A nanobody against the divalent-cation tolerance protein CutA

The site on Shewanella CutA posed a problem of mixed chemistry. Acidic side chains lay among aromatic rings, prolines and exposed backbone, so a binder had to cover nonpolar surface while supplying partners for the polar groups it took out of water.

Target sequence: MQPEYLMVITTCPDHDCAQRIASALVQAKLAACVQIVSPVTSVYHWQEQVCQETEYPLHIKCQAKHYQQLQQELQNLHPYEVPQIVAVPLTYGLPAYFDWIKDTTQP

Starting nanobody sequence: QVQLQESGGGLVQAGGSLRLSCAASGYISSIGWMGWYRQAPGKEREFVAAIYRNGYTRYADSVKGRFTISRDNAKNTVYLQMNSLKPEDTAVYYCAAARGGRLQPDYWGQGTQVTVSS

Computed backbone of the complex, before any changes:
Amino acid sequence: MQPEYLMVITTCPDHDCAQRIASALVQAKLAACVQIVSPVTSVYHWQEQVCQETEYPLHIKCQAKHYQQLQQELQNLHPYEVPQIVAVPLTYGLPAYFDWIKDTTQP
Amino acid sequence: QVQLQESGGGLVQAGGSLRLSCAASGYISSIGWMGWYRQAPGKEREFVAAIYRNGYTRYADSVKGRFTISRDNAKNTVYLQMNSLKPEDTAVYYCAAARGGRLQPDYWGQGTQVTVSS
Repeated sequence: MQPEYLMVITTCPDHDCAQRIASALVQAKLAACVQIVSPVTSVYHWQEQVCQETEYPLHIKCQAKHYQQLQQELQNLHPYEVPQIVAVPLTYGLPAYFDWIKDTTQP
Repeated sequence: QVQLQESGGGLVQAGGSLRLSCAASGYISSIGWMGWYRQAPGKEREFVAAIYRNGYTRYADSVKGRFTISRDNAKNTVYLQMNSLKPEDTAVYYCAAARGGRLQPDYWGQGTQVTVSS
């Protein structure tokens, strides 16, 4: 079954960037809600070293049918050339909450 | 691979202004952001400002409203306009750059001294 609703995840270099992107996606009616999450430590390999960075995650609630348009706008706004942009399906949820997502996302 | 050359440091009175420049050469097409760090005597190197390829700018809280970072793409040069300088801004200023848009610098300049007298 294909999901109707998604949570899209990206990470930002600072809180101001996270706020700018969150506001833009909601104003464009691509996202119903964007949560700016407490900062995380990203641990990863880069140039044969293990690196750590502080990043600010966004949890973006949207309809799956708008994902491609949302991804494009997110890429346009994001300062990284290859940002993390991944989606998880919202398999179960309160029906009224899903109805709200649908009613509020009409880009 | 990427070379960074700073210029524009010097001595200035409190309340004054300076403009720092950093010219990049080499494999500059891979650079995701350029920016500035600074290090005062006896302190750790700290972030000051950065400008990303798409034009997004980021500042340390201590310099917001006083410093402005900008870029001249034709010259592969970034500028740091420092206004309303305070003695606390006295430091060696290092140009920095990173590939792939990561926060950690891959490249450093040699540094330029900025001294703000009271």

Residues were numbered sequentially along each chain, without an antibody numbering scheme. All structures were computed, and each change in binding came from a prediction model's assessment of the interface, with nothing measured.

1. Replacing binder Tyr52 with Gln in CDR2 greatly decreased predicted affinity relative to the starting design. The tyrosine had rested against target Pro79 and Tyr80, and the variant could not be placed reliably on the target. A flexible amide was probably a poor substitute for a broad ring against these two cyclic residues. Tyr52 stayed.

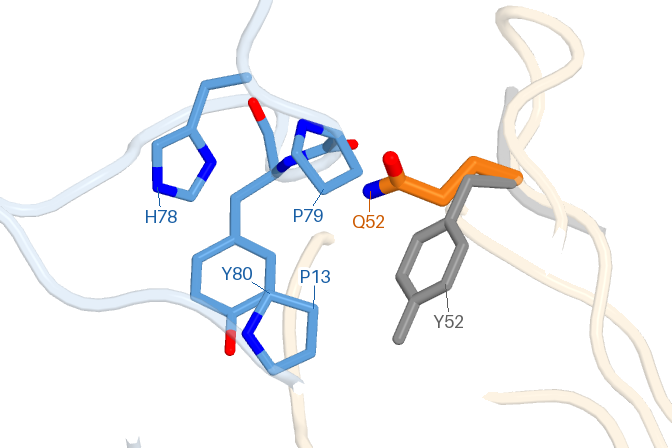
Tyr52 to Gln, laid onto the earlier pose near target Pro79 and Tyr80, with the old side chain gray, the new one orange and target residues blue. Throughout, dashed lines are the polar contacts of just the one model drawn; the description keeps to bonds found in a majority of the models.

2. With Tyr56 to Gln, also in CDR2, the nanobody was expected to be a much weaker binder. Tyr56 had hydrogen-bonded to target Asp14 and the Cys17 backbone while lying against Cys17, Arg20 and Pro79. No trustworthy pose emerged with glutamine, which could form hydrogen bonds but presumably could not fill the same space. The replacement was dropped.

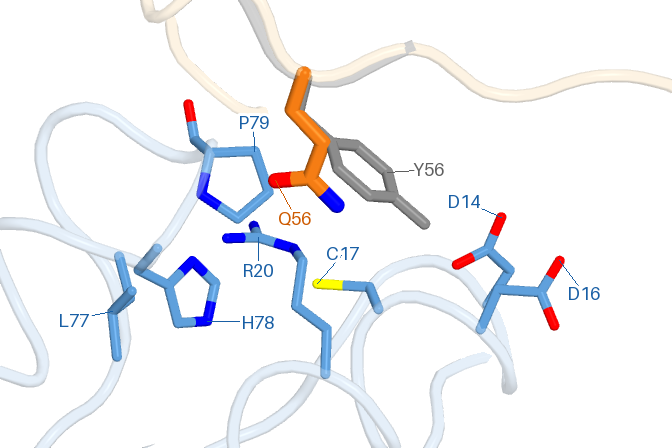
Tyr56 to Gln, laid onto the earlier pose near target Asp14, Cys17, Arg20 and Pro79.

3. Asn54 to Leu in CDR2 was predicted to impair binding severely. The asparagine had touched target Pro79 and hydrogen-bonded to the backbone of Leu77 and His78. Leucine, though similar in size, had no polar group for those bonds, which may explain why the binding mode became uncertain. Asn54 was retained.

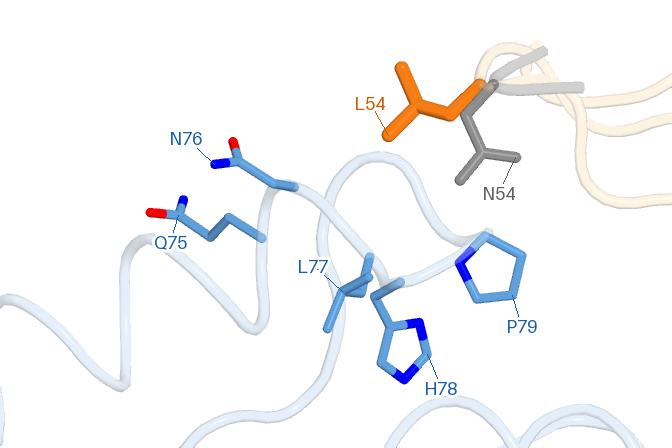
Asn54 to Leu beside target Leu77, His78 and Pro79.

4. Predicted affinity increased with Arg99 to His in CDR3. Arginine had only grazed target Trp46 and Gln47, whereas histidine settled against Trp46, and binder Arg102 gained a hydrogen bond to target Tyr44. The compact ring may have suited the indole better than a long, mobile chain did. This variant became the best design so far.

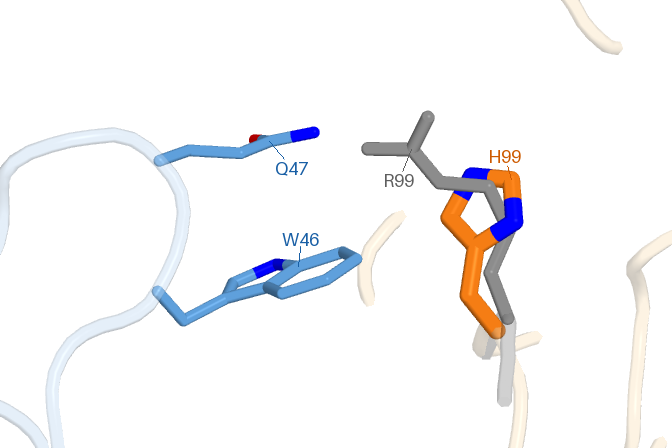
Arg99 to His beside target Trp46 and Gln47.

5. The predicted effect of Arg102 to Thr in CDR3 was strongly negative. Arginine had hydrogen-bonded to target Tyr44 and lain against Trp46; with threonine, no dependable pose was found. The short, neutral side chain probably lacked the reach to engage this aromatic surface. The replacement was not kept.

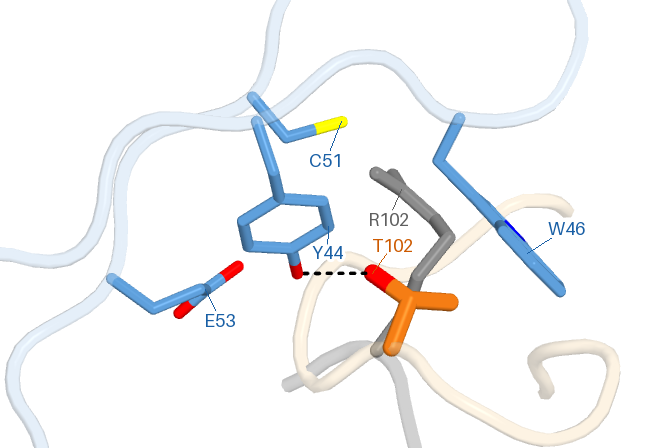
Arg102 to Thr near target Tyr44 and Trp46.

6. The modelled interface improved when CDR3 Leu103 was changed to Lys. Lysine preserved leucine's packing against target Pro13 and Glu53 and its main-chain hydrogen bond to Glu53, and added bonds to the backbone of Pro13 and Thr54. Its methylenes apparently did the nonpolar work while its amine reached backbone carbonyls. Binder Arg102 also came against Tyr44, although binder Arg58 left Pro13. Lys103 joined His99 in the best design so far.

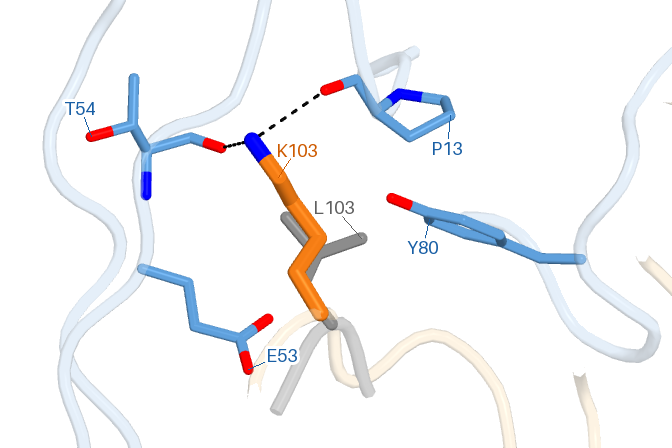
Leu103 to Lys among target Pro13, Glu53 and Thr54.

7. Gly101 to Ile in CDR3 decreased predicted affinity. Glycine had only brushed target Glu53 and Tyr80, and isoleucine made a new contact with Val82. That contact did not explain the decline; the loop may have needed the backbone freedom of glycine. Gly101 remained.

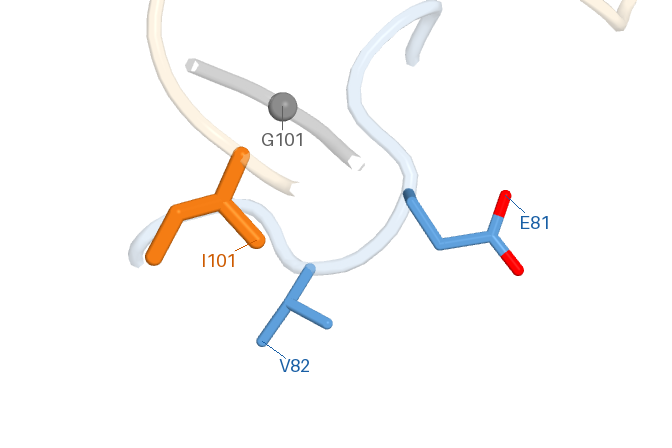
Gly101 to Ile near target Glu81 and Val82, with the old binder laid onto the new pose.

8. Thr57 to Leu in CDR2 was predicted to improve binding. Neither residue touched the target consistently, so the effect was presumably indirect. Binder Arg102 traded its hydrogen bond to Tyr44 for a salt bridge with target Glu55 and contact with Tyr80, and binder Gln104 met target Cys51. Meanwhile, binder Asn54 and His99 lost their packing against Pro79 and Trp46, respectively. Leu57 was carried forward.

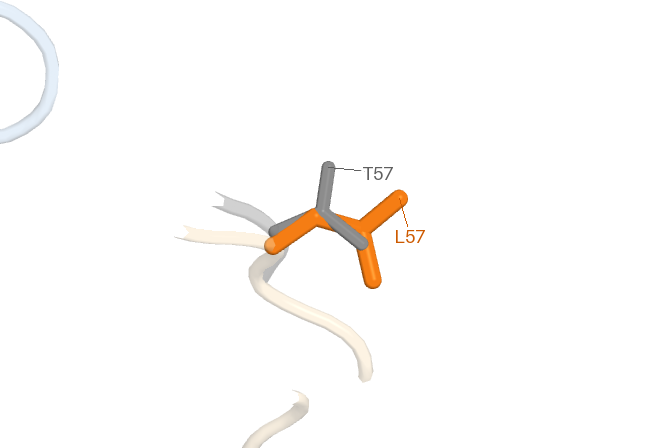
Thr57 to Leu, with no target residue close enough to be drawn.

9. Gly100 to Asn in CDR3 gave a binder expected to be weaker than the best design so far. Glycine had skimmed target Trp46, while asparagine leaned on Glu81. Binder Tyr52, Asn54 and His99 gained packing, but the salt bridges from binder Arg53 to Glu81 and from Arg102 to Glu55 disappeared, as did Arg102's contact with Tyr80. Accommodating a side chain seemed to cost more than it returned, and Gly100 stayed.

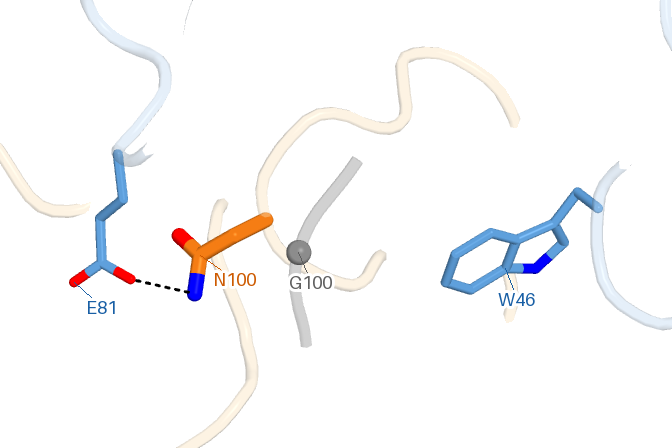
Gly100 to Asn near target Trp46 and Glu81.

10. For Ala98 to Ser in CDR3, the predicted effect was positive. Alanine had made no lasting target contact, and serine only just reached Trp46. Binder Lys103 lost its main-chain hydrogen bond to target Glu53, and Gln104 lost its bond to the Gln52 backbone. These contacts did not account for the gain. Ser98 was added to the best design so far.

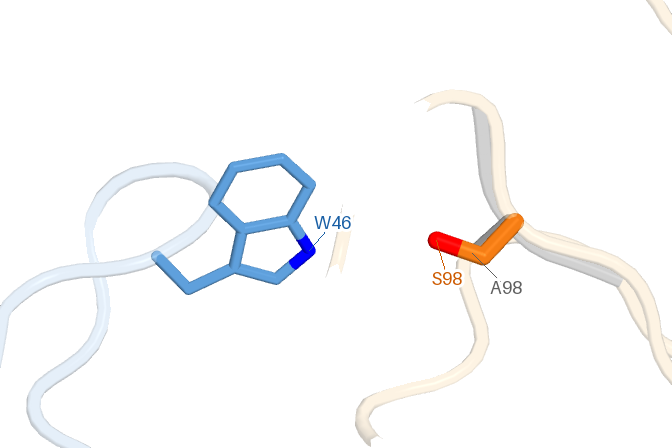
Ala98 to Ser near target Trp46.

11. The modelled interface deteriorated sharply with Gly100 to Met. Where glycine had lightly touched target Trp46 and Glu81, methionine lay against Trp46 and formed a backbone-to-backbone hydrogen bond with Glu81. Binder Arg102 gained a salt bridge to target Glu53, while Gln104 lost its hydrogen bond to that residue. As with asparagine, a side chain here probably disturbed the rest of the loop. It was discarded.

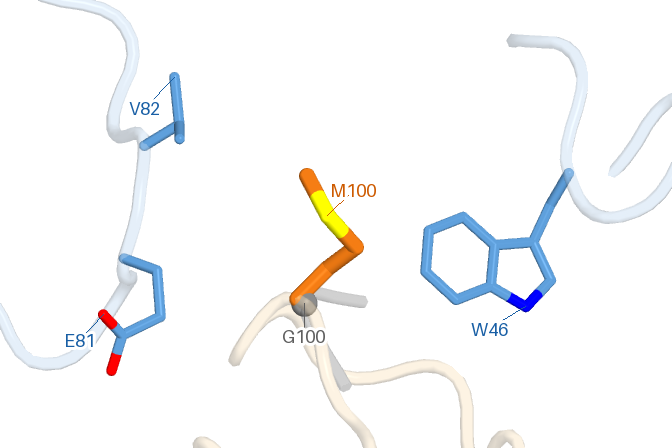
Gly100 to Met near target Trp46, Glu81 and Val82.

12. Predicted affinity fell steeply with Arg102 to His. Arginine had spanned target Tyr44, Glu55 and Tyr80, forming a salt bridge with Glu55. Histidine instead packed and hydrogen-bonded with Tyr44 and Trp46. The two bonds lost in variant 10 returned, but binder Gln104 gave up its contact with Trp46 and a hydrogen bond to Glu53. Together with the threonine result, this suggested a need for length and positive charge. Arg102 was kept.

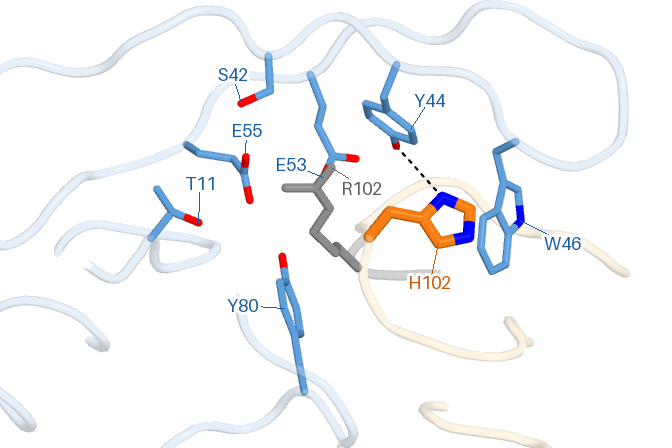
Arg102 to His among target Tyr44, Trp46, Glu55 and Tyr80.

13. Asp106 to Glu in CDR3 left predicted affinity essentially unchanged. Aspartate had packed and hydrogen-bonded with target Trp46 and Gln47, which the longer glutamate only grazed. Binder Asn54 gained a bond to the target Asn76 backbone. Either this compensated or the aspartate contacts contributed little. The best design so far retained Asp106.

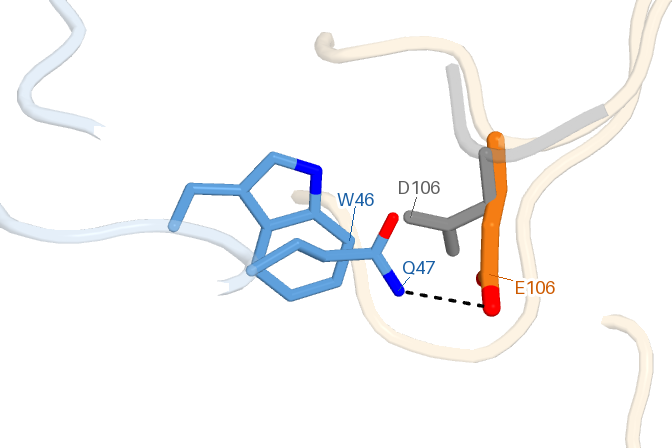
Asp106 to Glu beside target Trp46 and Gln47.

14. Lys103 to Arg was predicted to impair binding greatly. Arginine maintained the packing against target Pro13 and Glu53 and the bond to the Thr54 backbone, and added a salt bridge with Glu53. However, it lost the bond to the Pro13 backbone. Charge alone was apparently insufficient, and the broad guanidinium may have fitted less well than lysine's small amine. Lys103 stayed.

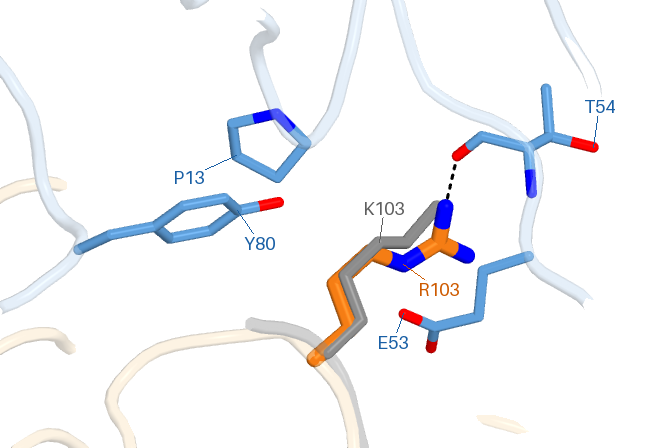
Lys103 to Arg among target Pro13, Glu53 and Thr54.

15. With Gly101 to Ser, the modelled interface deteriorated. Glancing contact shifted from target Trp46 to Tyr80, Glu81 and Val82. Binder Gly100 gained a backbone bond to Glu81, Arg102 moved from Tyr80 to Trp46, Lys103 met Tyr80, and Asp106 lost its hydrogen bond to Trp46. Since both small serine and bulky isoleucine fared worse, the loop's shape probably depended on glycine, which was retained.

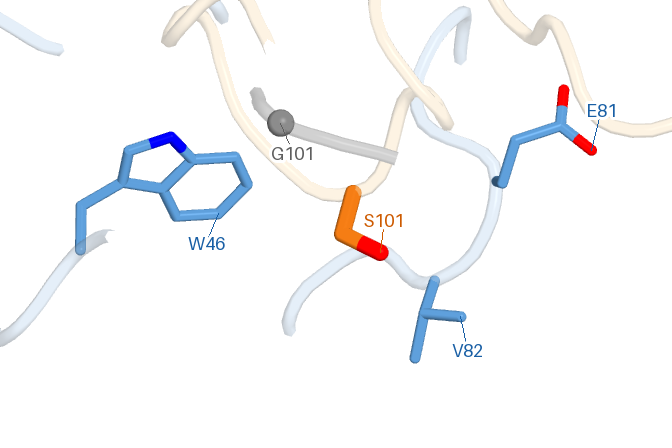
Gly101 to Ser near target Trp46, Glu81 and Val82.

16. Tyr56 to Lys caused a large decrease in predicted affinity. Lysine lay against target Arg20, Leu77 and Pro79, but lost tyrosine's bonds to Asp14 and the Cys17 backbone and put a positive charge near Arg20. Binder Arg58 gained a salt bridge with Asp14, while Asn54 lost its bond to the Leu77 backbone. Repulsion may have contributed, although the neutral glutamine result pointed to loss of the phenol ring as the shared cause. Tyr56 remained.

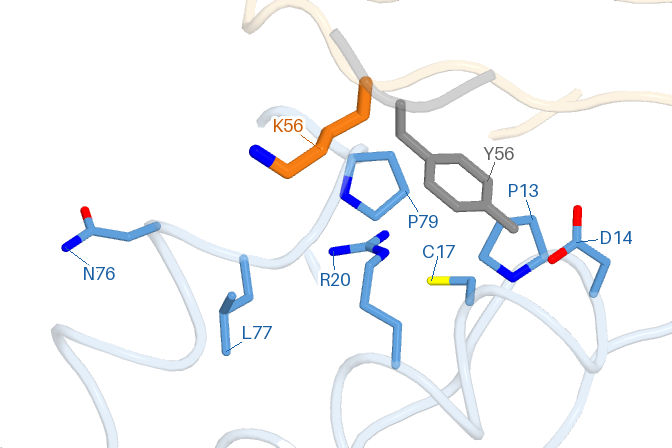
Tyr56 to Lys among target Asp14, Cys17, Arg20, Leu77 and Pro79.

17. The Tyr52 to Asp variant was expected to be a far weaker binder. Tyrosine had covered target Pro79 and Tyr80, and with aspartate the complex could not be modelled with confidence. Like glutamine, it lacked a ring, and burying its carboxylate would probably have been costly. It was not adopted.

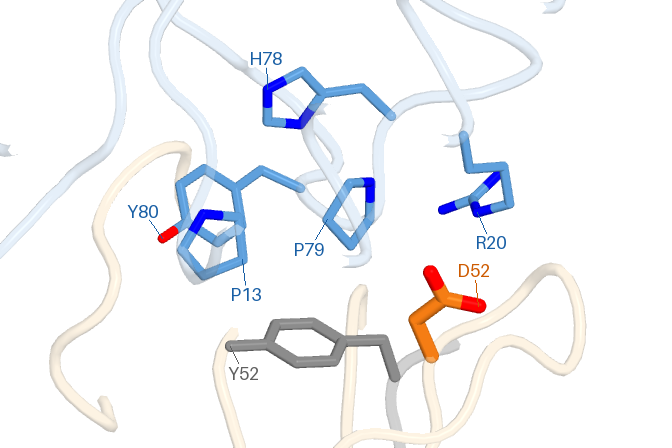
Tyr52 to Asp near target Pro79 and Tyr80.

The best design overall came from variant 10 and combined Thr57 to Leu, Ala98 to Ser, Arg99 to His and Leu103 to Lys. Its interface was modelled with confidence, and its predicted affinity was far higher than that of the starting design.

Final nanobody sequence: QVQLQESGGGLVQAGGSLRLSCAASGYISSIGWMGWYRQAPGKEREFVAAIYRNGYLRYADSVKGRFTISRDNAKNTVYLQMNSLKPEDTAVYYCAASHGGRKQPDYWGQGTQVTVSS

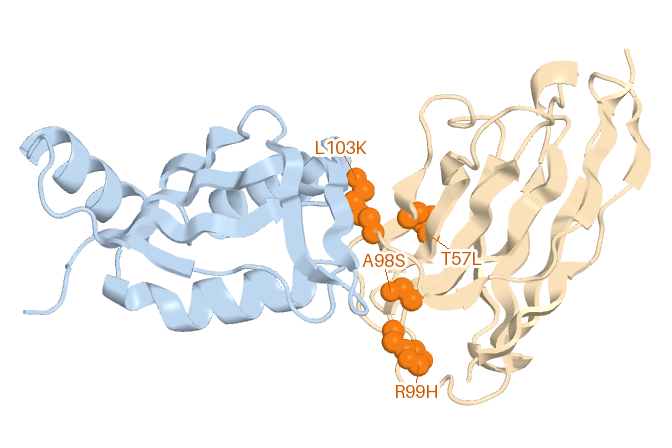
The final complex, with the target pale blue, the binder pale orange and the side chains that differ from the start as orange spheres.

In CDR2, the predictions favored tyrosine at binder position 52 over target Pro79 and Tyr80, a small amide at 54 facing the Leu77 and His78 backbone, and tyrosine at 56 between Asp14, Cys17, Arg20 and Pro79. In CDR3, they favored arginine at 102, reaching Glu55 alongside Tyr44 and Tyr80, and lysine at 103, bonding to the Pro13 and Thr54 backbone. Leu57, Ser98 and His99 were preferred despite little direct contact in the final model, and position 106 accepted either acid. Binder Arg53, Arg58, Lys64 and Gln104 also contacted the target but went untested. The changes to avoid, on these predictions, were removing either tyrosine ring, making position 54 nonpolar, shortening Arg102, substituting arginine for Lys103, and adding side chains at Gly100 or Gly101, even when they made new contacts.